The binder covers a largely hydrophobic patch on SerB, a phosphoserine phosphatase from Helicobacter suis. One face of a target helix and the neighbouring strands form the patch, with a loop along one side and charged residues around the rim. The binder is a 73-residue miniprotein that presents its second and third helices to this surface. All structures and outcomes here come from computation, and none from measurement.

Target sequence: MKLAVFDFDSTLIQVETLEVLAQAYKAGAEIQTITQKAMEGKMDFYESLMHRVACLKGMDFKEAKNICENLPLQQGAYEVVAGLQARGYKVVCFSGGFTLATSFFKEKLKLDGDFSNTLHVEKGALNGQVSGPMMRGDSKFELLQKLQGLLGVKQTLVVGDGANDIGMFALADVSVAFNAKEIVKKAAKIVAQTTDLREILEYV

Starting binder: DEEDKEKMEKIVDKLSEFIDKVFDKIGLPHYKDIFLSIIKFALEIADGNIELFEKIMKKLKELIKEIPKEEKK

Predicted starting complex, target first:
């Protein structure tokens, strides 16, 4: 089996889902403070995610869903998925974000799977809690390693932009840093500084 | 067929109960979400092929049994 793993935020979509939700709920400044603490090493990935989601407590669920379903797709998203599937890949996304977005775009892009966290809802509003398979800084690496062993994966492609994708590059036959920061570019076999995901098809 | 679909659902239910029991008992509930997500993906990959699904679920159960042993190290 061949497996292609895409990061979701800033890779399959043009934006960061949590930032868009935060801006809509007027929690942007509070969430940026928490993000800065995590980047300074004062808070781990799990703590940061839990605290940032807590800032969304009370956000109307239908509003959050509408926002998530209208996130702007990255250029060439449809074509790269179909092109990889035509080459015999199963195509999935791994996201530290939310099923509210990833499940919608899984259907829209016809991905073979999505792996992300669930925002909890109570009485029609986000209750500030989150759970799922992508709660930890090493979750993407751990899940990919398990899938490779379980499914007998012979070829792995990984495409991402973030520091939490670097662990997966070690498991990949082809690793692509897509519009990524220098630390991520140095860890990948291929650097793609482009707004068009169709470039990925050149490397498989 | 409908009989194979019912078999797969029963396998998923039993394995989900096993996952809950193992990971709730040892205080590692985050593995629950990981493995339930893997089961969902395996259903889609198998696409009604019960023999393929059973083979994947057998490997998954073996993988689940090893995790408590690794965490003791």
């Amino acid at each position: 089996m061949k497996l292609a793993v895409f990061d979701f935020d800033s890779t399959l979509i043009q934006v960061e889902t949590l930032e868009v939700l935060a801006q809509a709920y007027k929690a942007g400044a509070e969430i940026q403070t928490i993000t800065q603490k995590a980047m300074e090493g004062k808070m781990d990935f799990y703590e940061s995610l839990m605290h940032r989601v807590a800032c969304l407590k009370g956000m109307d669920f239908k509003e959050a869903k509408n926002i998530c379903e209208n996130l702007p797709l990255q250029q060439g998203a449809y074509e790269v998925v179909a092109g990889l599937q035509a080459r015999g890949y199963k195509v999935v996304c791994f996201s530290g974000g939310f099923t509210l977005a990833t499940s919608f775009f899984k259907e829209k892009l016809k991905l073979d799977g999505d792996f992300s966290n669930t925002l909890h809802v109570e009485k029609g509003a986000l209750n500030g809690q989150v759970s799922g398979p992508m709660m930890r800084g090493d979750s993407k690496f751990e899940l990919l390693q398990k899938l490779q062993g379980l499914l007998g994966v012979k070829q792995t492609l990984v495409v991402g932009d973030g520091a939490n994708d670097i662990g997966m590059f070690a498991l990949a036959d082809v690793s692509v840093a897509f519009n990524a920061k220098e630390i991520v570019k140095k860890a990948a076999k291929i650097v793609a500084q482009t707004t068009d995901l169709r470039e990925i098809l050149e490397y498989v | 067929d409908e009989e194979d679909k019912e078999k797969m659902e029963k396998i998923v239910d039993k394995l989900s109960e096993f996952i809950d029991k193992v990971f709730d008992k040892i205080g590692l509930p985050h593995y629950k979400d990981i493995f339930l997500s893997i089961i969902k993906f395996a259903l889609e990959i198998a696409d009604g092929n019960i023999e393929l699904f059973e083979k994947i679920m057998k490997k998954l159960k073996e993988l689940i049994k090893e995790i408590p042993k690794e965490e003791k190290k």

Each design is made from the best one so far, the current lead, and compared with it. Edits are always in the binder, and residues numbered above 73 always belong to the target.

## Design 1

With H30Y/I38M, both in the second helix, computed binding goes up. H30 only grazes the target's R136, whereas Y30 lies against M135 and R136 and hydrogen-bonds to S139 and the backbone of P133. M38 keeps the isoleucine's contacts with L143, L147 and L150 and also reaches K146, which the binder's L63 lets go.

The tyrosine's longer reach and the methionine's flexibility could both help, but their shares cannot be separated. Both edits carry forward in what is now the current lead.

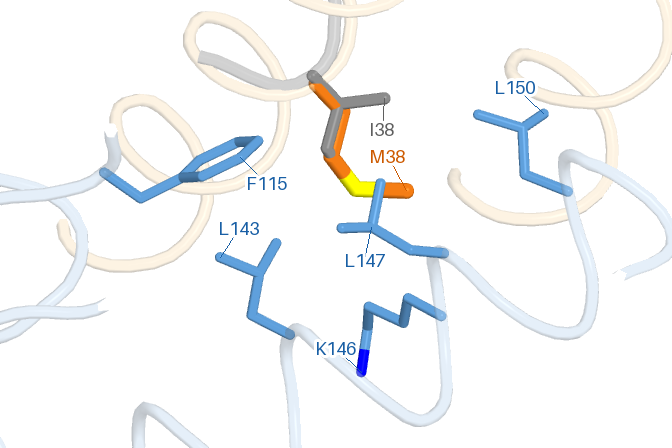
I38M beside target F115, L143, K146, L147 and L150, with the old side chain gray, the new one orange and target residues blue. Throughout, dashed lines are the polar contacts of just the one model drawn; the text goes by what most predictions agree on, which may be fewer bonds.

## Design 2

Y31F/I56E/L60V has a strongly negative predicted effect. Position 31 is marginal with either ring. On the third helix, E56 still meets the target's L150 and L151, and V60 still meets L150, but the binder's L63 loses that leucine. The likely costs are a carboxylate pressed against two leucines and a smaller side chain beside it.

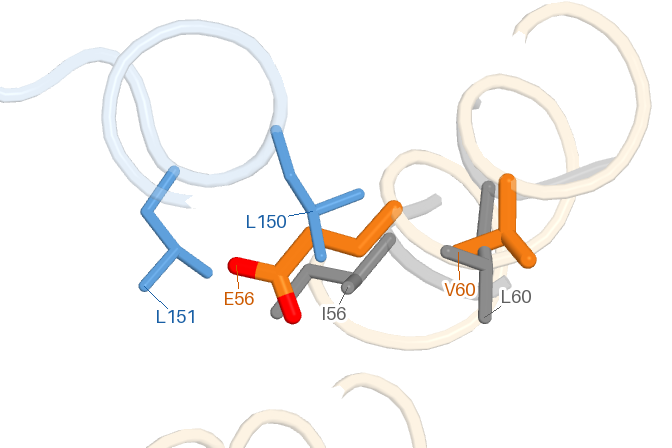
I56E and L60V next to target L150 and L151.

## Design 3

Y30R/F35Y/K59R is predicted to diminish binding sharply. R30 gives up the tyrosine's hydrogen bonds and its contact with M135, and puts a positive charge close to the target's R136. The other edits look milder: Y35 still rests on K146, and R59 stays on L150, moving its hydrogen bond from the backbone of G149 to that of L150. Position 30 is therefore the main suspect.

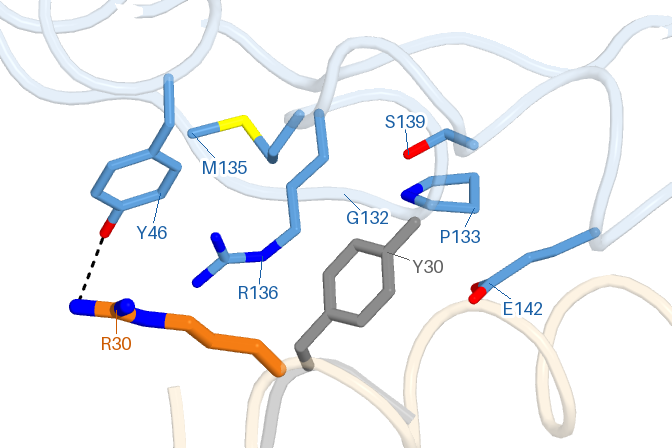
Y30R among target Y46, G132, P133, M135, R136, S139 and E142.

## Design 4

For Y31Q/L60F/I67F, computed binding goes down. Q31 turns a glancing contact into a hydrogen bond with the target's E142, and the binder's Y30 gains one too. F60 touches L150 as the leucine does, while F67, in the binder's tail, loses a faint contact with K146. These contacts do not explain the decline.

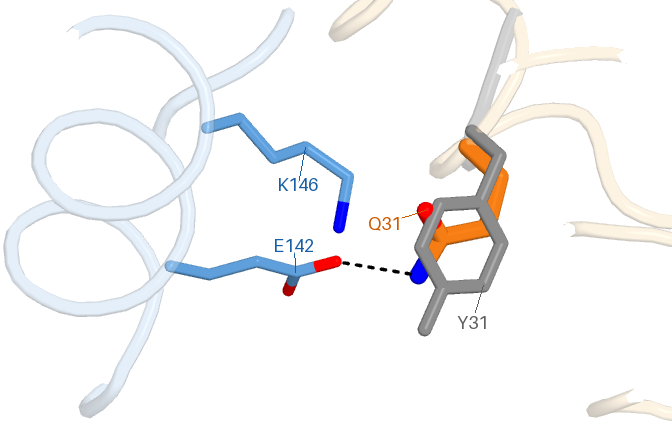
Y31Q near target E142 and K146.

## Design 5

D33Q/E44K, both in the second helix, is predicted to be harmful. Q33 still lies along the target's G132 and P133 but lacks the aspartate's hydrogen bond to the G132 backbone. E44 sits loosely near K106 and D112, and K44 only brushes D112. The binder's F41 also loses L147.

The missing bond, or a positive charge near K106, may outweigh small gains at the binder's Y30 and I45.

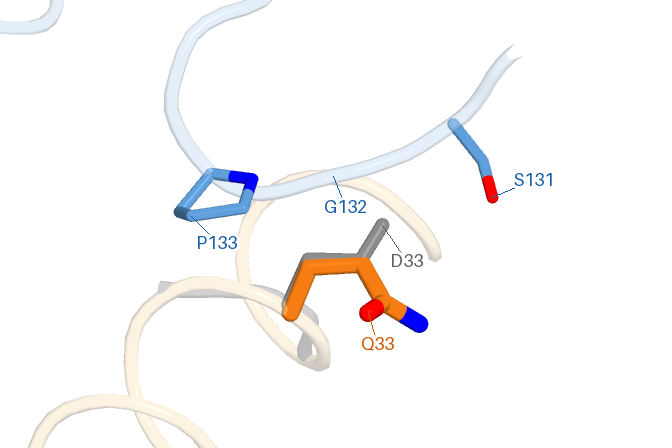
D33Q beside target S131, G132 and P133.

## Design 6

Y31S/L63E brings a large drop in computed binding. S31 makes no lasting contact with the target, and the neighbouring Y30 loses its hydrogen bond to S139. On the third helix, E63 trades the leucine's contact with L150 for a salt bridge to K146. An exposed ion pair may be poor payment for hydrophobic cover, though losing the ring at 31 could matter as well.

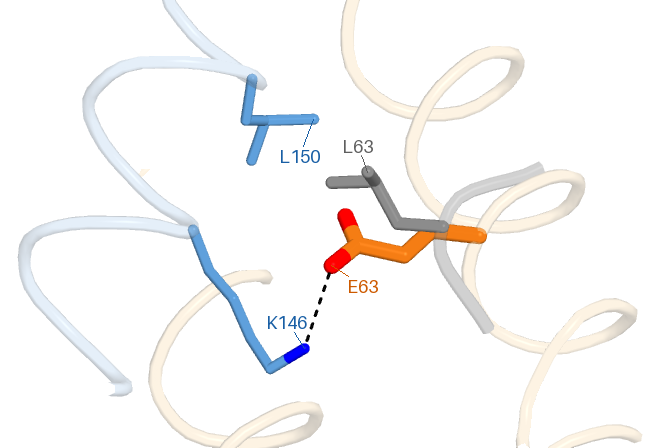
L63E with target K146 and L150.

## Design 7

The predicted effect of F41M/L63Q is strongly negative. F41, on the second helix, spans the target's strands and helix, touching V92, D112, G113, F115, L147 and L151. Methionine keeps only V92, F115 and L147, suggesting that a flexible chain cannot fill the space as a flat ring does. Q63 hydrogen-bonds to the K146 backbone but, like E63, leaves L150.

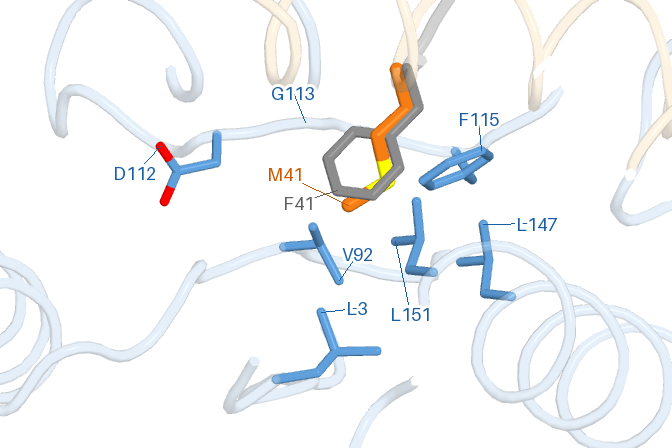
F41M among target L3, V92, D112, G113, F115, L147 and L151.

## Design 8

M38Q/F41Y/K59W is predicted to be very harmful. The variant cannot be placed reliably on the target, so there are no new contacts to read. In the current lead, M38 and F41 both face the target's leucines, and adding an amide and a hydroxyl there may bury polar groups without partners. W59 also replaces a lysine that hydrogen-bonds to the G149 backbone.

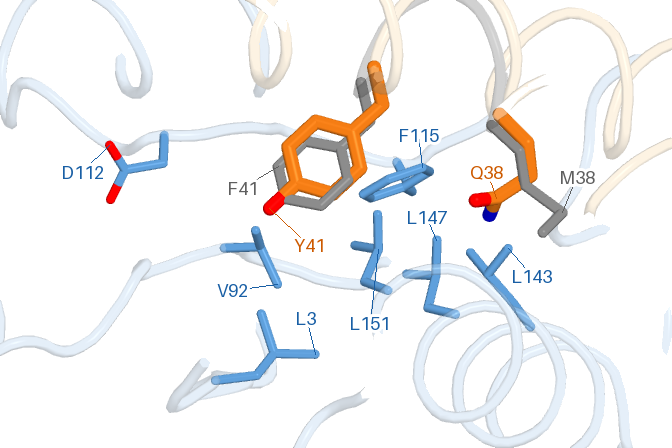
F41Y and M38Q, with the variant laid onto the earlier design's pose, near target L3, V92, D112, F115, L143, L147 and L151.

## Design 9

With D33E/K40A, the predicted effect is negative. E33 keeps the charge and the contacts with the target's G132 and P133, but loses the backbone hydrogen bond, perhaps because it is one carbon too long. A40 removes only a faint contact with D114. The binder's Y30 gains contacts with P133 and E142, apparently too little to compensate.

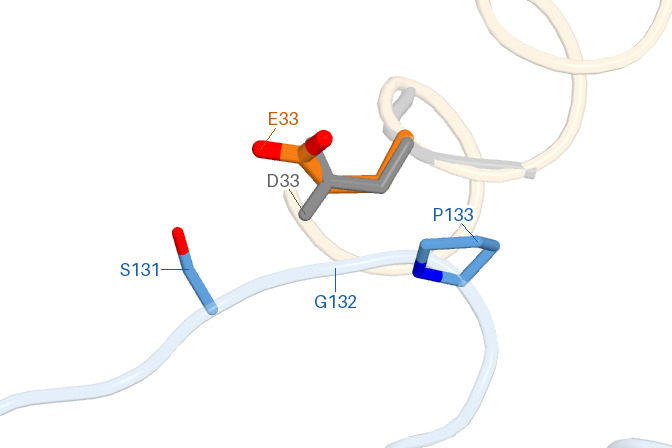
D33E alongside target S131, G132 and P133.

## Design 10

Computed binding falls steeply with I34D/F41T/K59I, and again no dependable model of the complex emerges. The edits put a charge where I34 meets the target's P133, swap the F41 ring for a small polar group, and remove the lysine that bonds to the G149 backbone. Any of these could contribute.

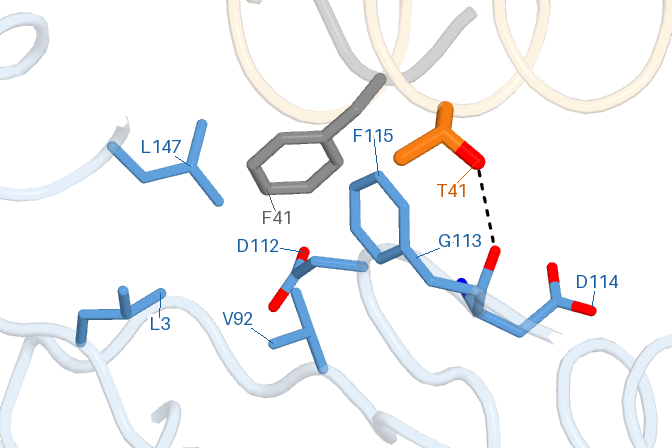
F41T with target L3, V92, D112, G113, D114, F115 and L147.

## Design 11

F41I/E44L is predicted to diminish binding greatly. Isoleucine is hydrophobic, yet it retains only F115 and L147 of the ring's partners. L44 settles against the target's D112, the binder's K40 forms a salt bridge with D114, and I45 reaches the target's M1 and L151. Meanwhile, F35 loses K146 and L63 loses L150. Scattered gains seem unable to replace a well-filled site at 41.

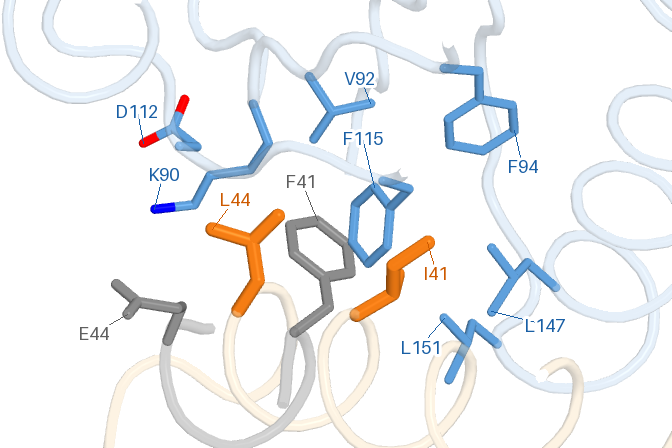
F41I and E44L near target K90, V92, F94, D112, F115, L147 and L151.

## Design 12

D33F/L63F is predicted to be harmless, leaving computed binding about level. F33 loses the hydrogen bond to the target's G132 but spreads over S131, G132 and P133. F63 keeps L150 and adds K146 and G149. Broader contact may make up for the bond, or one edit may offset the other. Neither carries forward.

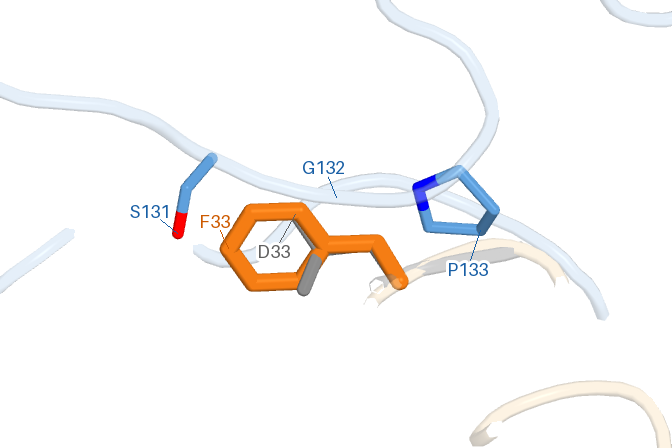
D33F against target S131, G132 and P133.

## Design 13

With D33F/L63Y, computed binding goes down. F33 makes the same contacts as in design 12, and Y63 touches the same target residues as F63 while adding hydrogen bonds to the K146 and L150 backbones.

The two designs differ only by a hydroxyl, so the prediction prefers phenylalanine to tyrosine at 63 in this setting. The contacts do not show why, though stripping water from the hydroxyl may cost more than its bonds return.

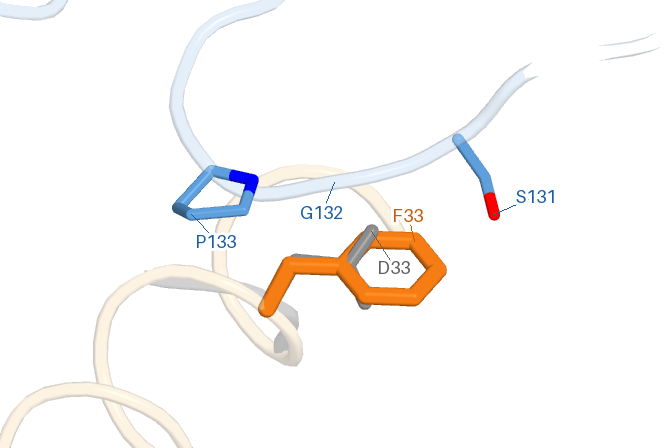
D33F in this design, with target S131, G132 and P133.

## Design 14

F35Y/F41V/I56L has a large negative predicted effect. Y35 keeps the target's K146, and L56 keeps L150 and L151, but V41 reaches only F115. The binder's L60 also loses L150. As in design 11, K40 finds D114 and I45 finds L151 without rescuing the result. The underfilled site at 41 is the most likely cause.

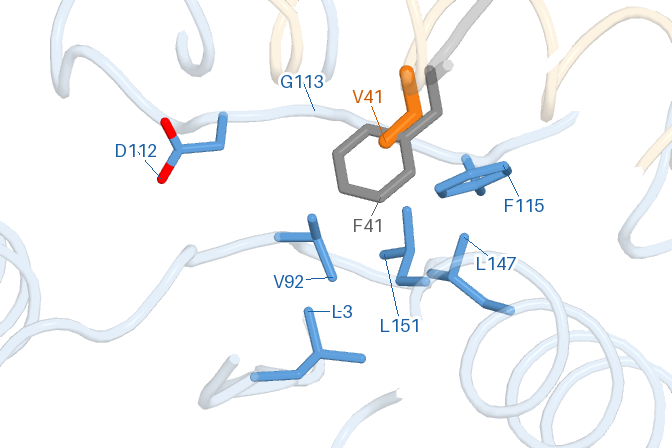
F41V among target L3, V92, D112, G113, F115, L147 and L151.

## Design 15

L28N/I56F/M57L is predicted to boost binding. F56 presents a larger hydrophobic face to the target's L150 and L151, the same pair the isoleucine touches. N28, in the loop before the second helix, newly grazes R136, while position 57 stays clear of the target. Elsewhere, the binder's Y30 gains P133, L63 regains K146, and E71 forms a salt bridge with R136.

Better cover of the leucines is a plausible reason, but an indirect effect of N28 or L57 is possible too. All three edits carry forward.

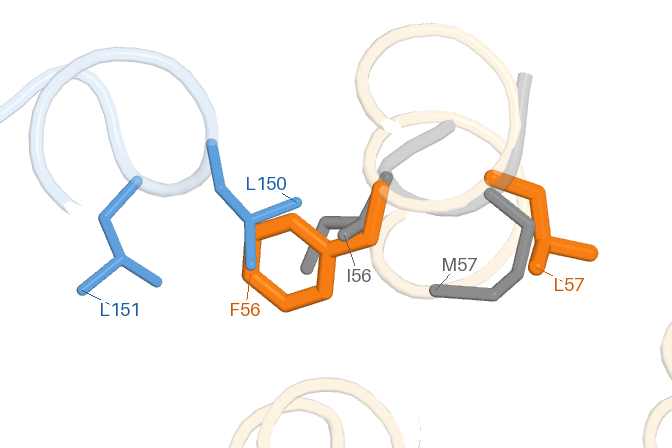
I56F and M57L near target L150 and L151.

## What this target wants

Design 15 is the best overall. It carries L28N/H30Y/I38M/I56F/M57L, and its predicted binding is far better than the start's, with a confidently modelled interface.

Final binder: DEEDKEKMEKIVDKLSEFIDKVFDKIGNPYYKDIFLSMIKFALEIADGNIELFEKFLKKLKELIKEIPKEEKK

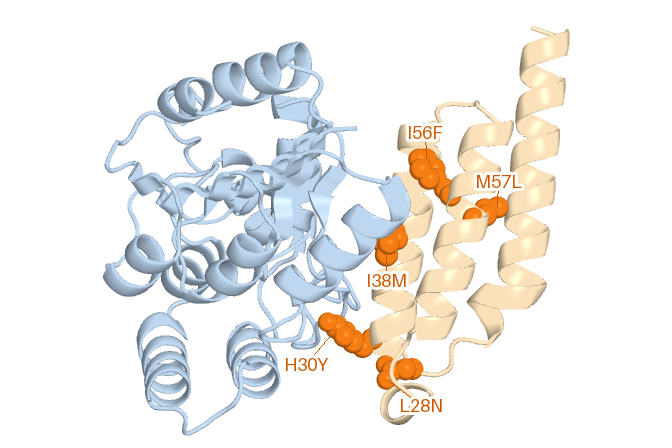
The whole final complex, with the target pale blue, the binder pale orange and the side chains that differ from the start as orange spheres.

The predictions favor a hydrophobic centre built around the binder's F41, between the target's V92, F115, L147 and L151. Every design that replaces this ring fares far worse, although each carries other edits too. Around it, they favor M38 along the target helix, I34 against P133, F35 against K146, and nonpolar side chains at 56, 60 and 63 over the L150 end of that helix. The best design has phenylalanine at 56 and leucine at the other two.

At the rim, they favor tyrosine at 30, which combines surface contact with hydrogen bonds to the target's S139 and E142, and aspartate at 33, which bonds to the G132 backbone. Phenylalanine at 33 is tolerated when paired with F63. The binder's E44 and E71 complement the target's K106 and R136.

The predictions argue against smaller or more polar side chains at 41, charged or polar groups facing the leucines, and a positive charge beside R136. Here, an added hydrogen bond or salt bridge does not appear to repay lost hydrophobic contact.